Nanobody variants against an Acidimicrobiales universal stress protein

Target, a universal stress protein from Acidimicrobiales (possibly one domain of it): MTRTIIFCVDGSELSSDAVRKGVTLLQPGDRNILLTVADSPDQALLLGASGFAGGTVTPETFKEMQDAAQSAANEVLQTAVTDLGSDAPANLELVAITGNAGAAICAYADEINATTIVIGSRGLGGLKRAVLGSVSDHVVRHAPCAVLIFGDIADVHDHEAH

Starting nanobody, numbered sequentially along the chain: EVQLVESGGGLVQAGGSLRLSCAASGFRNLYYAMTWYRQAPGKEREWVAAINVVNHRPYADSVKGRFTISRDNSKNTVYLQMNSLKPEDTAVYYCNVYLDVKPHVMTKYWGQGTQVTVSS

Predicted starting complex, target first:
């Protein structure tokens, strides 16, 4: 059975720390994938907001927005791999997918038959009292495989962190 | 076609210095994180230093204060200045980059390596 581990990152310190913890605690997989989700604008939403009533979103403009989102995601990946430094697995693959983050992660994990997803408990701008951010909550509920969640478990005094 | 070519290796006495170069072609290195690795005989490949797109320059603990990574965008080249060399720095040094040549996947590229030998 091929062991495939997905490490999810979003550019936050929490996500990077989760990846480092996952790399430290797990034996390396046969495949090790550093995954981020490119935050592409929803074409249907943009057309609805700017479309018939005099909007100027063209196929060319939409492509430029998609390219920018992909480029930003690639920068997140490159930063995360350099932050891992000596902890990075030798066979680390860098992947940037598109879509709604939680759903996209789960769909990708299913597509490649991943055996484990490593994810931080919260991402950028996490809610103060929430144990899980919206992405990690979705992944825990819907993942086709094991999910390891890393992060600080809030106690009473951690509610003011940020 | 993408190529990374390392040079500047050689034999040097302990306490000496060398400057390694990684000449890139087929892409502009200024837009990508570039990394140096090394591999000593009988050991696994070890991460040494990196320079990212905003010029943050992390180093392995074993080389901090002795090695300096830099880049020259006009020559499309990354450098590793190695000072106060020790016998344990003896290794083949490789540069490495991930490139976005395919949709959704960054592809890893390696150079062929340059030998550094530090004698006692």
């Amino acid at each position: 059975m091929t062991r495939t581990i997905i490490f999810c990152v979003d550019g936050s310190e929490l996500s990077s720390d989760a990846v480092r913890k996952g790399v430290t605690l797990l034996q390396p997989g046969d495949r090790n994938i550093l995954l981020t989700v490119a935050d592409s604008p929803d074409q249907a939403l943009l057309l609805g907001a700017s479309g018939f009533a005099g909007g100027t979103v063209t196929p060319e403009t939409f492509k430029e927005m998609q390219d920018a989102a992909q480029s930003a995601a690639n920068e997140v990946l490159q930063t995360a791999v350099t932050d891992l430094g000596s902890d990075a697995p030798a066979n680390l693959e860098l992947v940037a997918i598109t879509g709604n983050a939680g759903a996209a992660i789960c769909a990708y994990a299913d597509e490649i038959n991943a055996t484990t997803i490593v994810i931080g408990s919260r991402g950028l701008g996490g809610l103060k009292r929430a144990v899980l951010g919206s992405v990690s909550d979705h992944v825990v509920r819907h993942a086709p495989c094991a999910v390891l969640i890393f992060g600080d478990i809030a106690d009473v005094h951690d509610h003011e962190a940020h | 076609e993408v190529q990374l070519v390392e040079s500047g290796g050689g034999l040097v006495q302990a306490g000496g210095s060398l400057r390694l170069s990684c000449a890139a072609s087929g892409f502009r290195n200024l837009y990508y994180a570039m990394t140096w690795y090394r591999q000593a005989p009988g050991k696994e490949r070890e991460w040494v230093a990196a320079i990212n797109v905003v010029n943050h320059r992390p180093y392995a603990d074993s080389v901090k204060g002795r090695f300096t990574i830099s880049r020259d965008n006009s020559k499309n080249t990354v450098y590793l200045q190695m000072n106060s060399l020790k016998p344990e720095d003896t290794a083949v040094y490789y540069c490495n980059v991930y490139l976005d040549v395919k949709p959704h996947v960054m592809t890893k590229y390696w150079g062929q390596g340059t030998q550094v030998t530090v004698s006692s």

Nothing was tested at the bench; all structures and effects on binding are computed predictions.

The first variant, P103R, was predicted to be very harmful compared with the starting design. The binder's Pro103, in CDR3, had no persistent contact with the target, yet with arginine there the complex could not be modelled reliably. Proline restricts the backbone, so it may have held the loop in a shape that its neighbours needed.

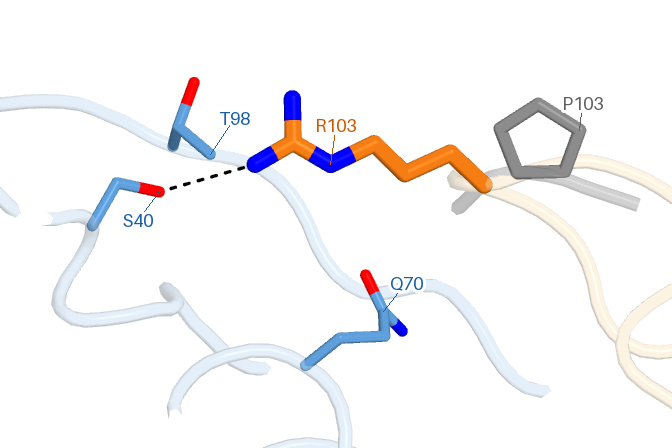
P103R, with the old side chain in gray, the new one in orange and target residues Ser40, Gln70 and Thr98 in blue. Only one of the repeated predictions is pictured each time, with dashes for its possible hydrogen bonds; the text follows the consensus of the predictions, so the two can differ.

With V105A, also in CDR3, the modelled interface deteriorated sharply. Val105 had only grazed the target's strand residues Leu94 and Val95, but the alanine variant had no dependable placement on the target. Such light contact hardly explains the loss; a lone methyl group may have given the loop too little support.

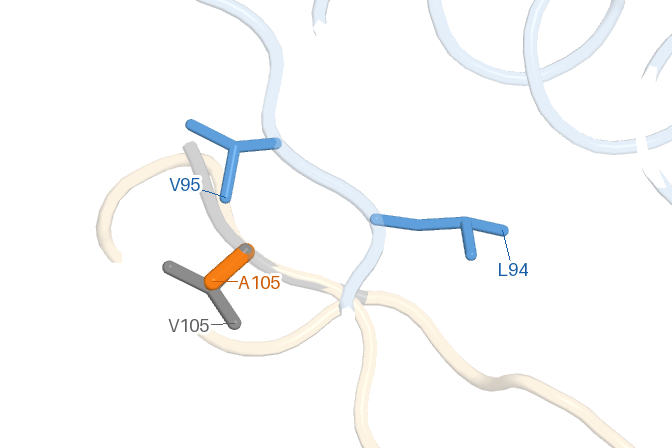
V105A beside target residues Leu94 and Val95.

A50L underperformed the starting design in silico by a wide margin. Ala50, in CDR2, lay just within reach of Thr82 on the target's helix, and leucine left the binding arrangement uncertain. The larger, branched side chain probably lacked room.

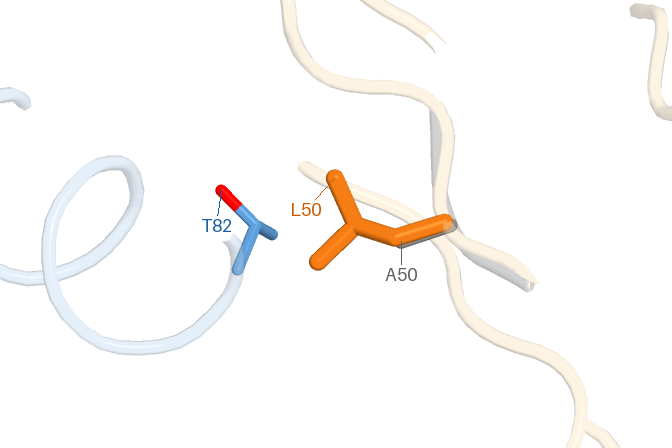
A50L, laid onto the earlier design's pose, with target residue Thr82.

N52T, another CDR2 edit, was predicted to be harmful. Asn52 had made marginal contact with the target's Thr82, whereas threonine rested firmly against it. Closer contact thus brought no benefit, perhaps because asparagine's particular shape and amide group suited the loop better.

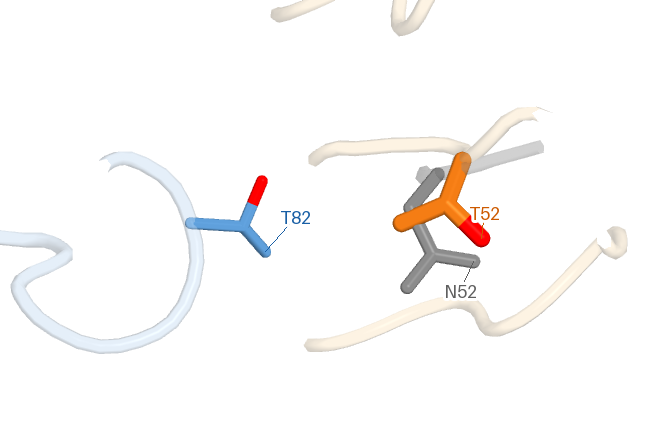
N52T next to target residue Thr82.

The modelled interface deteriorated with H104N in CDR3. His104 had hydrogen bonded to the backbone of the target's strand residue Ala96 through both its main chain and its side chain. Asparagine kept only the main-chain bond, suggesting that the shorter amide could not stand in for the histidine ring.

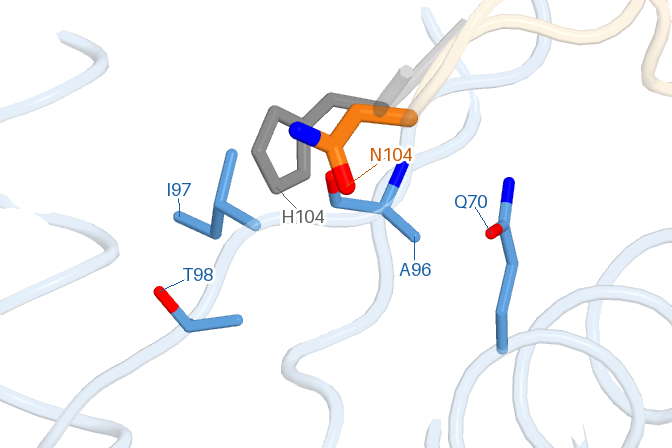
H104N with target residues Gln70, Ala96, Ile97 and Thr98.

K108Q outperformed the starting design in silico. Lys108, in CDR3, had hydrogen bonded to the backbone of the target's Ala90, while glutamine merely brushed target residues Asn91 and Leu92. The contacts do not explain the gain, although a neutral side chain may have been easier to accommodate than a charged one. This variant became the best design so far, and Gln108 was carried forward.

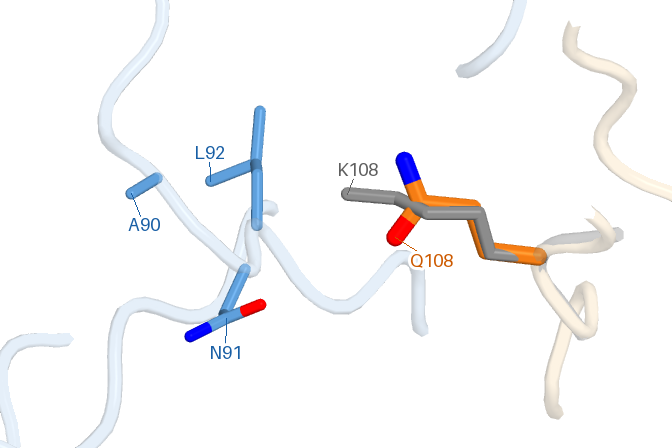
K108Q near target residues Ala90, Asn91 and Leu92.

Y32S, in CDR1, was predicted to be very harmful relative to that new design. Tyrosine and serine each made only glancing contact with Gln78 on the target's helix, so the contacts offer no explanation. The large tyrosine side chain may have supported the binder's own loops.

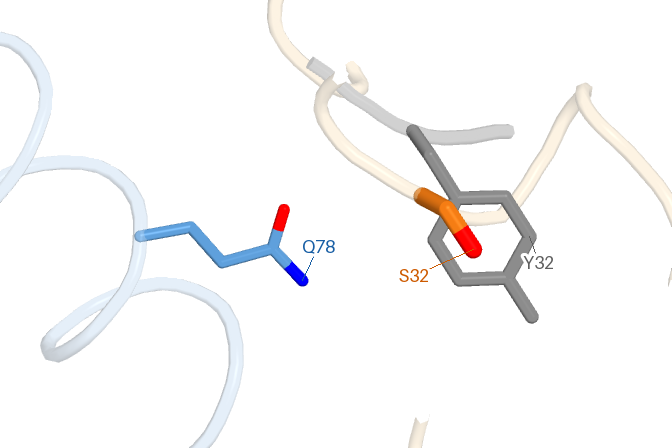
Y32S beside target residue Gln78.

Y32V caused the modelled interface to deteriorate severely. Valine, like tyrosine, only skimmed the target's Gln78. Elsewhere, the binder's Ala33 settled against Gln78, Tyr98 formed a backbone-mediated hydrogen bond with it, and Asp100 leaned on the target's Asn74. These additions did not compensate for replacing tyrosine with a small hydrophobic residue.

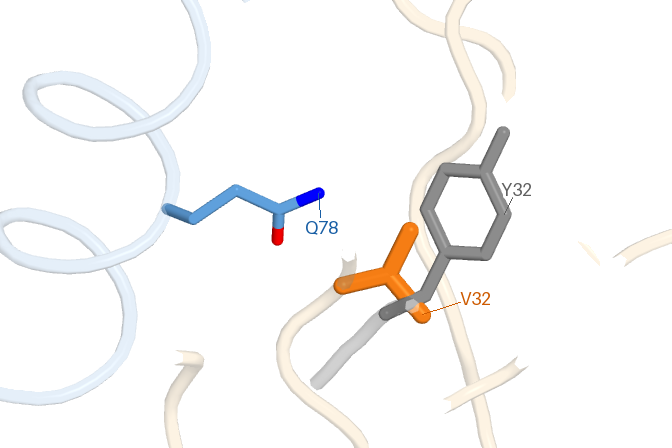
Y32V beside target residue Gln78.

With M106Y in CDR3, the modelled interface improved. Met106 had lain against the target's helix residues Asn74, Leu77 and Gln78 and strand residue Leu94, also forming a main-chain hydrogen bond with Leu94. Tyrosine kept the contacts with the leucines and hydrogen bonded to Asn74, giving up the Gln78 contact and the main-chain bond. A ring with a polar tip plausibly suited this hydrophobic patch bordered by an amide.

The surroundings shifted too. The binder's Tyr31 gained a backbone-mediated hydrogen bond with the target's Asn74, while the binder's Ala33 and Asn52 closed onto target residues Gln78 and Thr82, respectively. In CDR3, Asp100 lost its hydrogen bond to Asn74 and His104 lost its bonds to Ala96. This variant, carrying M106Y/K108Q, became the best design so far.

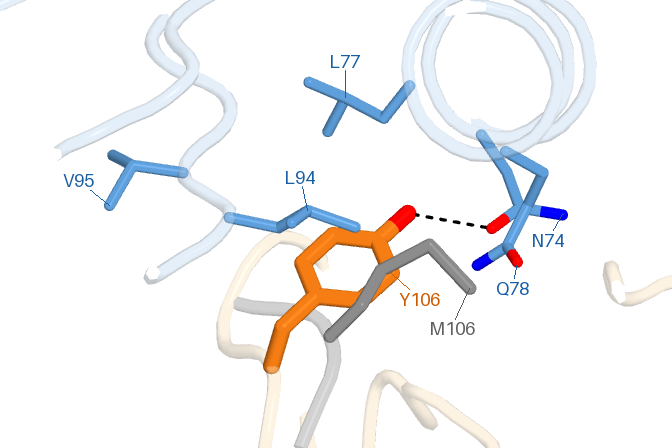
M106Y among target residues Asn74, Leu77, Gln78, Leu94 and Val95.

Y32F underperformed the best design so far by a large margin in silico. The binder's Tyr32 now rested against the target's Asn74 and Gln78, and phenylalanine did the same. Since the edit removed only the hydroxyl, that group apparently mattered, though the contacts with the target do not show how.

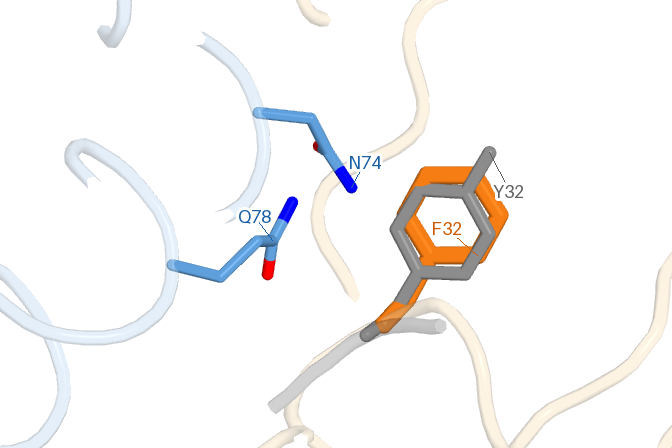
Y32F with target residues Asn74 and Gln78.

N52T, tried again on the design containing M106Y/K108Q, was predicted to be very harmful. This time both asparagine and threonine sat against the target's Thr82, leaving no contact change to account for the result. Threonine branches close to the backbone and may have fitted CDR2 poorly in both designs.

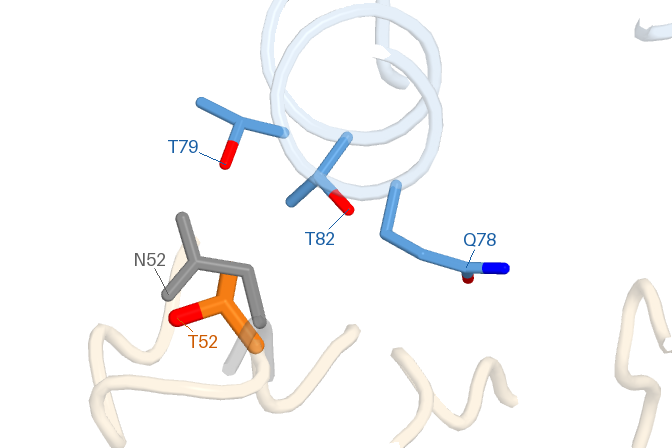
N52T with target residues Gln78, Thr79 and Thr82.

V105R left the modelled interface about as good as before. Val105 had no lasting target contact in this design, and arginine only brushed the target's Leu94 and Val95, while the neighbouring His104 regained its main-chain hydrogen bond with the target's Ala96. Given the earlier alanine result, this position may have needed some bulk more than a particular chemistry. The edit was not kept.

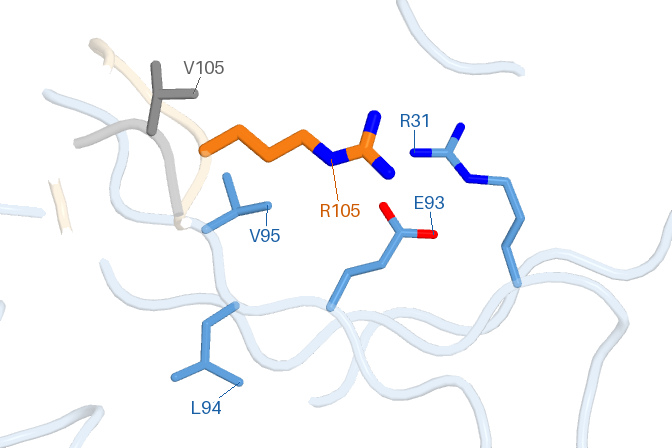
V105R near target residues Arg31, Glu93, Leu94 and Val95.

P58K, in CDR2, was predicted to be harmless but no help. Lysine preserved proline's contact with the target's Thr82 and added a hydrogen bond to the backbone of the target's Asp83. Such a bond may barely repay the cost of immobilising a long, well-solvated side chain. Pro58 stayed.

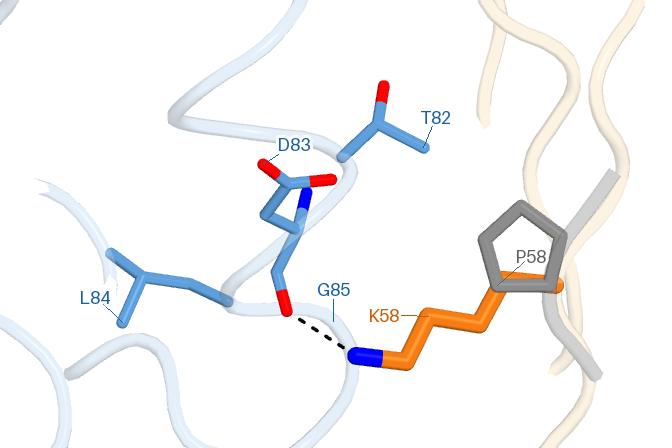
P58K with target residues Thr82, Asp83, Leu84 and Gly85.

P103F underperformed the best design so far in silico. The binder's Pro103 only just reached Gln70 on the target's helix, whereas phenylalanine lay against it. As with arginine at this position, the likely cost was the loss of proline's hold on the loop shape, which the added contact did not offset.

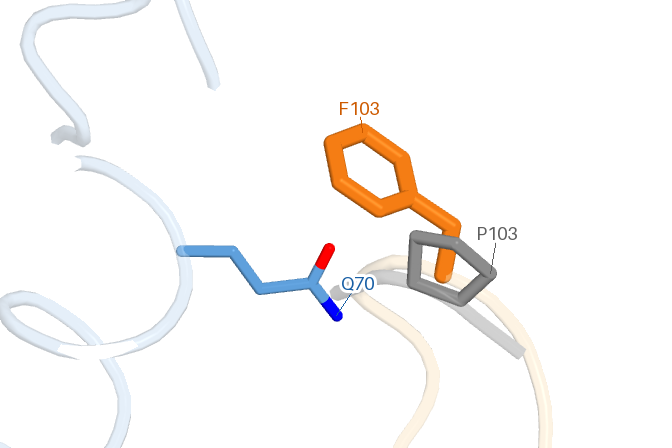
P103F beside target residue Gln70.

The modelled interface deteriorated greatly with N52Q. Asn52 had simply rested on the target's Thr82, while the longer glutamine lay against Thr79 and Thr82 and hydrogen bonded to Thr82 and Asp83. The binder's Ala50 also gained contact with Thr82 as Pro58 lost it, and His104 formed a hydrogen bond to the target's Ala96 backbone. The richer contacts do not explain the decline; together with the threonine variants, it suggested that CDR2 depended on asparagine's exact size and shape.

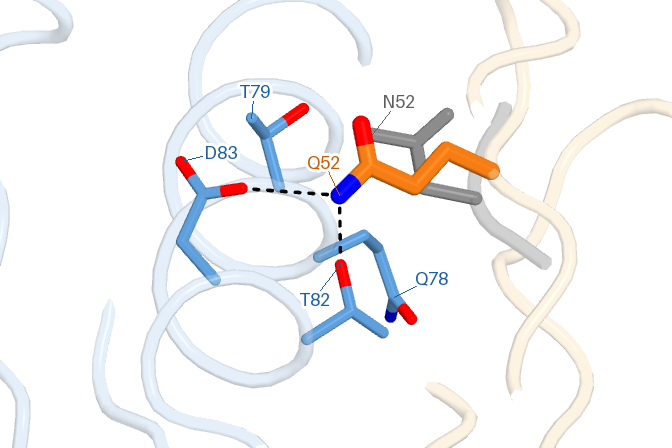
N52Q with target residues Gln78, Thr79, Thr82 and Asp83.

Y32N was predicted to be strongly harmful. Asparagine kept tyrosine's contact with the target's Gln78 and hydrogen bonded to Asn74 instead of lying against it. The binder's His104 and Tyr106 formed main-chain bonds with target residues Ala96 and Leu94, respectively, but Tyr98 no longer pressed against the target's Leu92. Across the replacements tried, neither a polar group nor a ring alone was enough, so position 32 probably needed both.

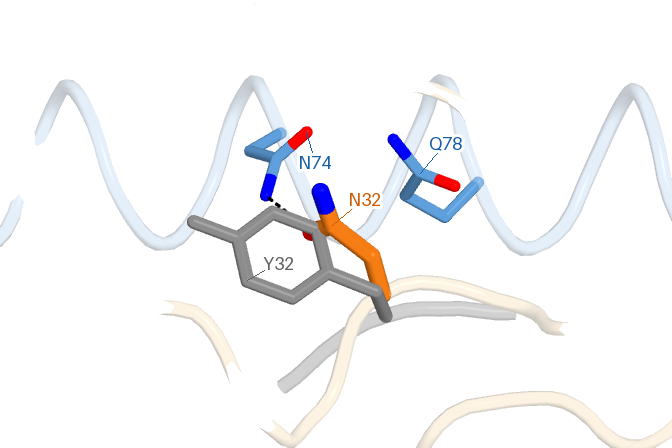
Y32N with target residues Asn74 and Gln78.

In silico, Y106S underperformed the best design so far drastically. The binder's Tyr106 had covered the target's Leu77 and Leu94 while hydrogen bonding to Asn74, and with serine no trustworthy complex emerged. Serine retains a hydroxyl but presumably could not fill the space between helix and strand as methionine and tyrosine had.

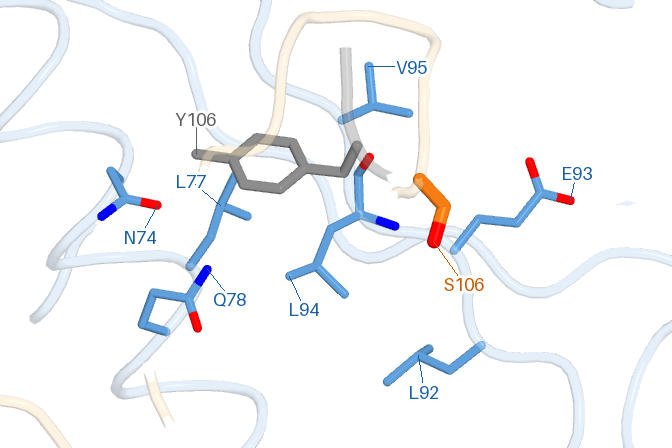
Y106S, laid onto the earlier design's pose, with target residues Asn74, Leu77, Gln78 and Leu92 through Val95.

D100I, in CDR3, made the modelled interface deteriorate steeply. Asp100 had hydrogen bonded to the target's Gln70, and the isoleucine variant could not be positioned with any certainty. Isoleucine's side chain cannot form that bond, and its hydrophobic bulk was probably a poor match for this polar part of the helix.

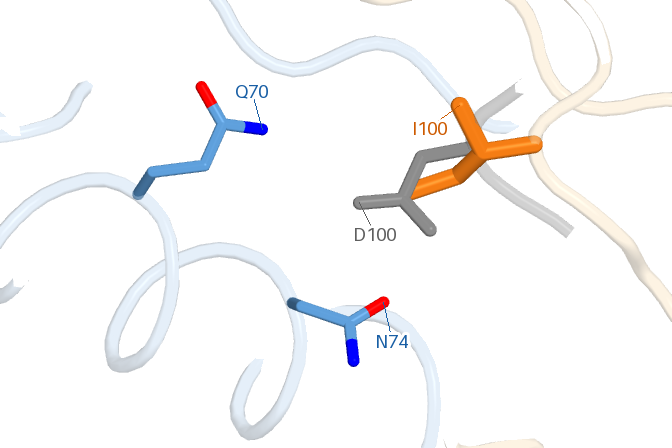
D100I near target residues Gln70 and Asn74.

The best design overall carried M106Y/K108Q. It far outperformed the starting nanobody in silico, and its interface was modelled with confidence.

Final sequence: EVQLVESGGGLVQAGGSLRLSCAASGFRNLYYAMTWYRQAPGKEREWVAAINVVNHRPYADSVKGRFTISRDNSKNTVYLQMNSLKPEDTAVYYCNVYLDVKPHVYTQYWGQGTQVTVSS

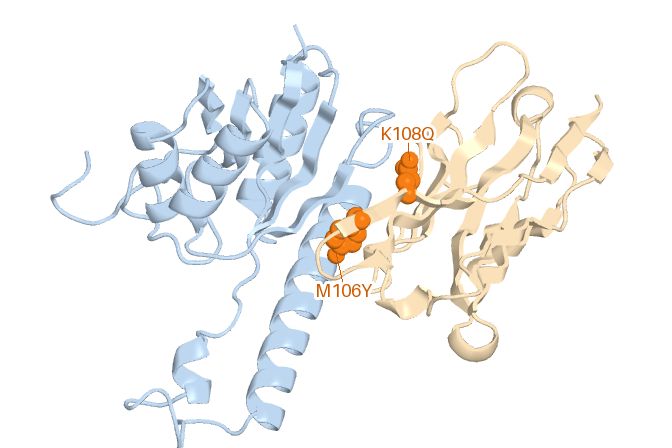
The final complex, with the target in pale blue, the binder in pale orange and the side chains changed by M106Y/K108Q as orange spheres.

For this target, the predictions favor a binder that covers the helix from Gln70 to Asp83 and the adjoining strand from Leu94 to Ala96. Binder position 106 called for a large side chain over the target's Leu77 and Leu94, with tyrosine, which also bonded to Asn74, the best of those tried. The binder's Tyr98 covered neighbouring target residues Val81, Leu92 and Leu94. Along the helix, the predictions favor tyrosine at binder position 32 against Asn74 and Gln78, a hydrogen-bonding aspartate at 100 facing Gln70, and asparagine at 52 with a small alanine at 50 near Thr82. Proline at 103, histidine at 104 beside the target's Ala96 and neutral glutamine at 108 were also preferred. The binder's Tyr31, Ala33, Trp47 and Val53 made contacts too but, like Tyr98, were never varied.

The predictions argue against shrinking binder positions 105 or 106, crowding position 50, putting a hydrophobic residue at 100, or replacing Tyr32, Asn52 or Pro103, while Arg105 and Lys58 were tolerated without benefit. Extra contacts alone were a poor guide, since several variants added hydrogen bonds and were still predicted to be no better, or much worse.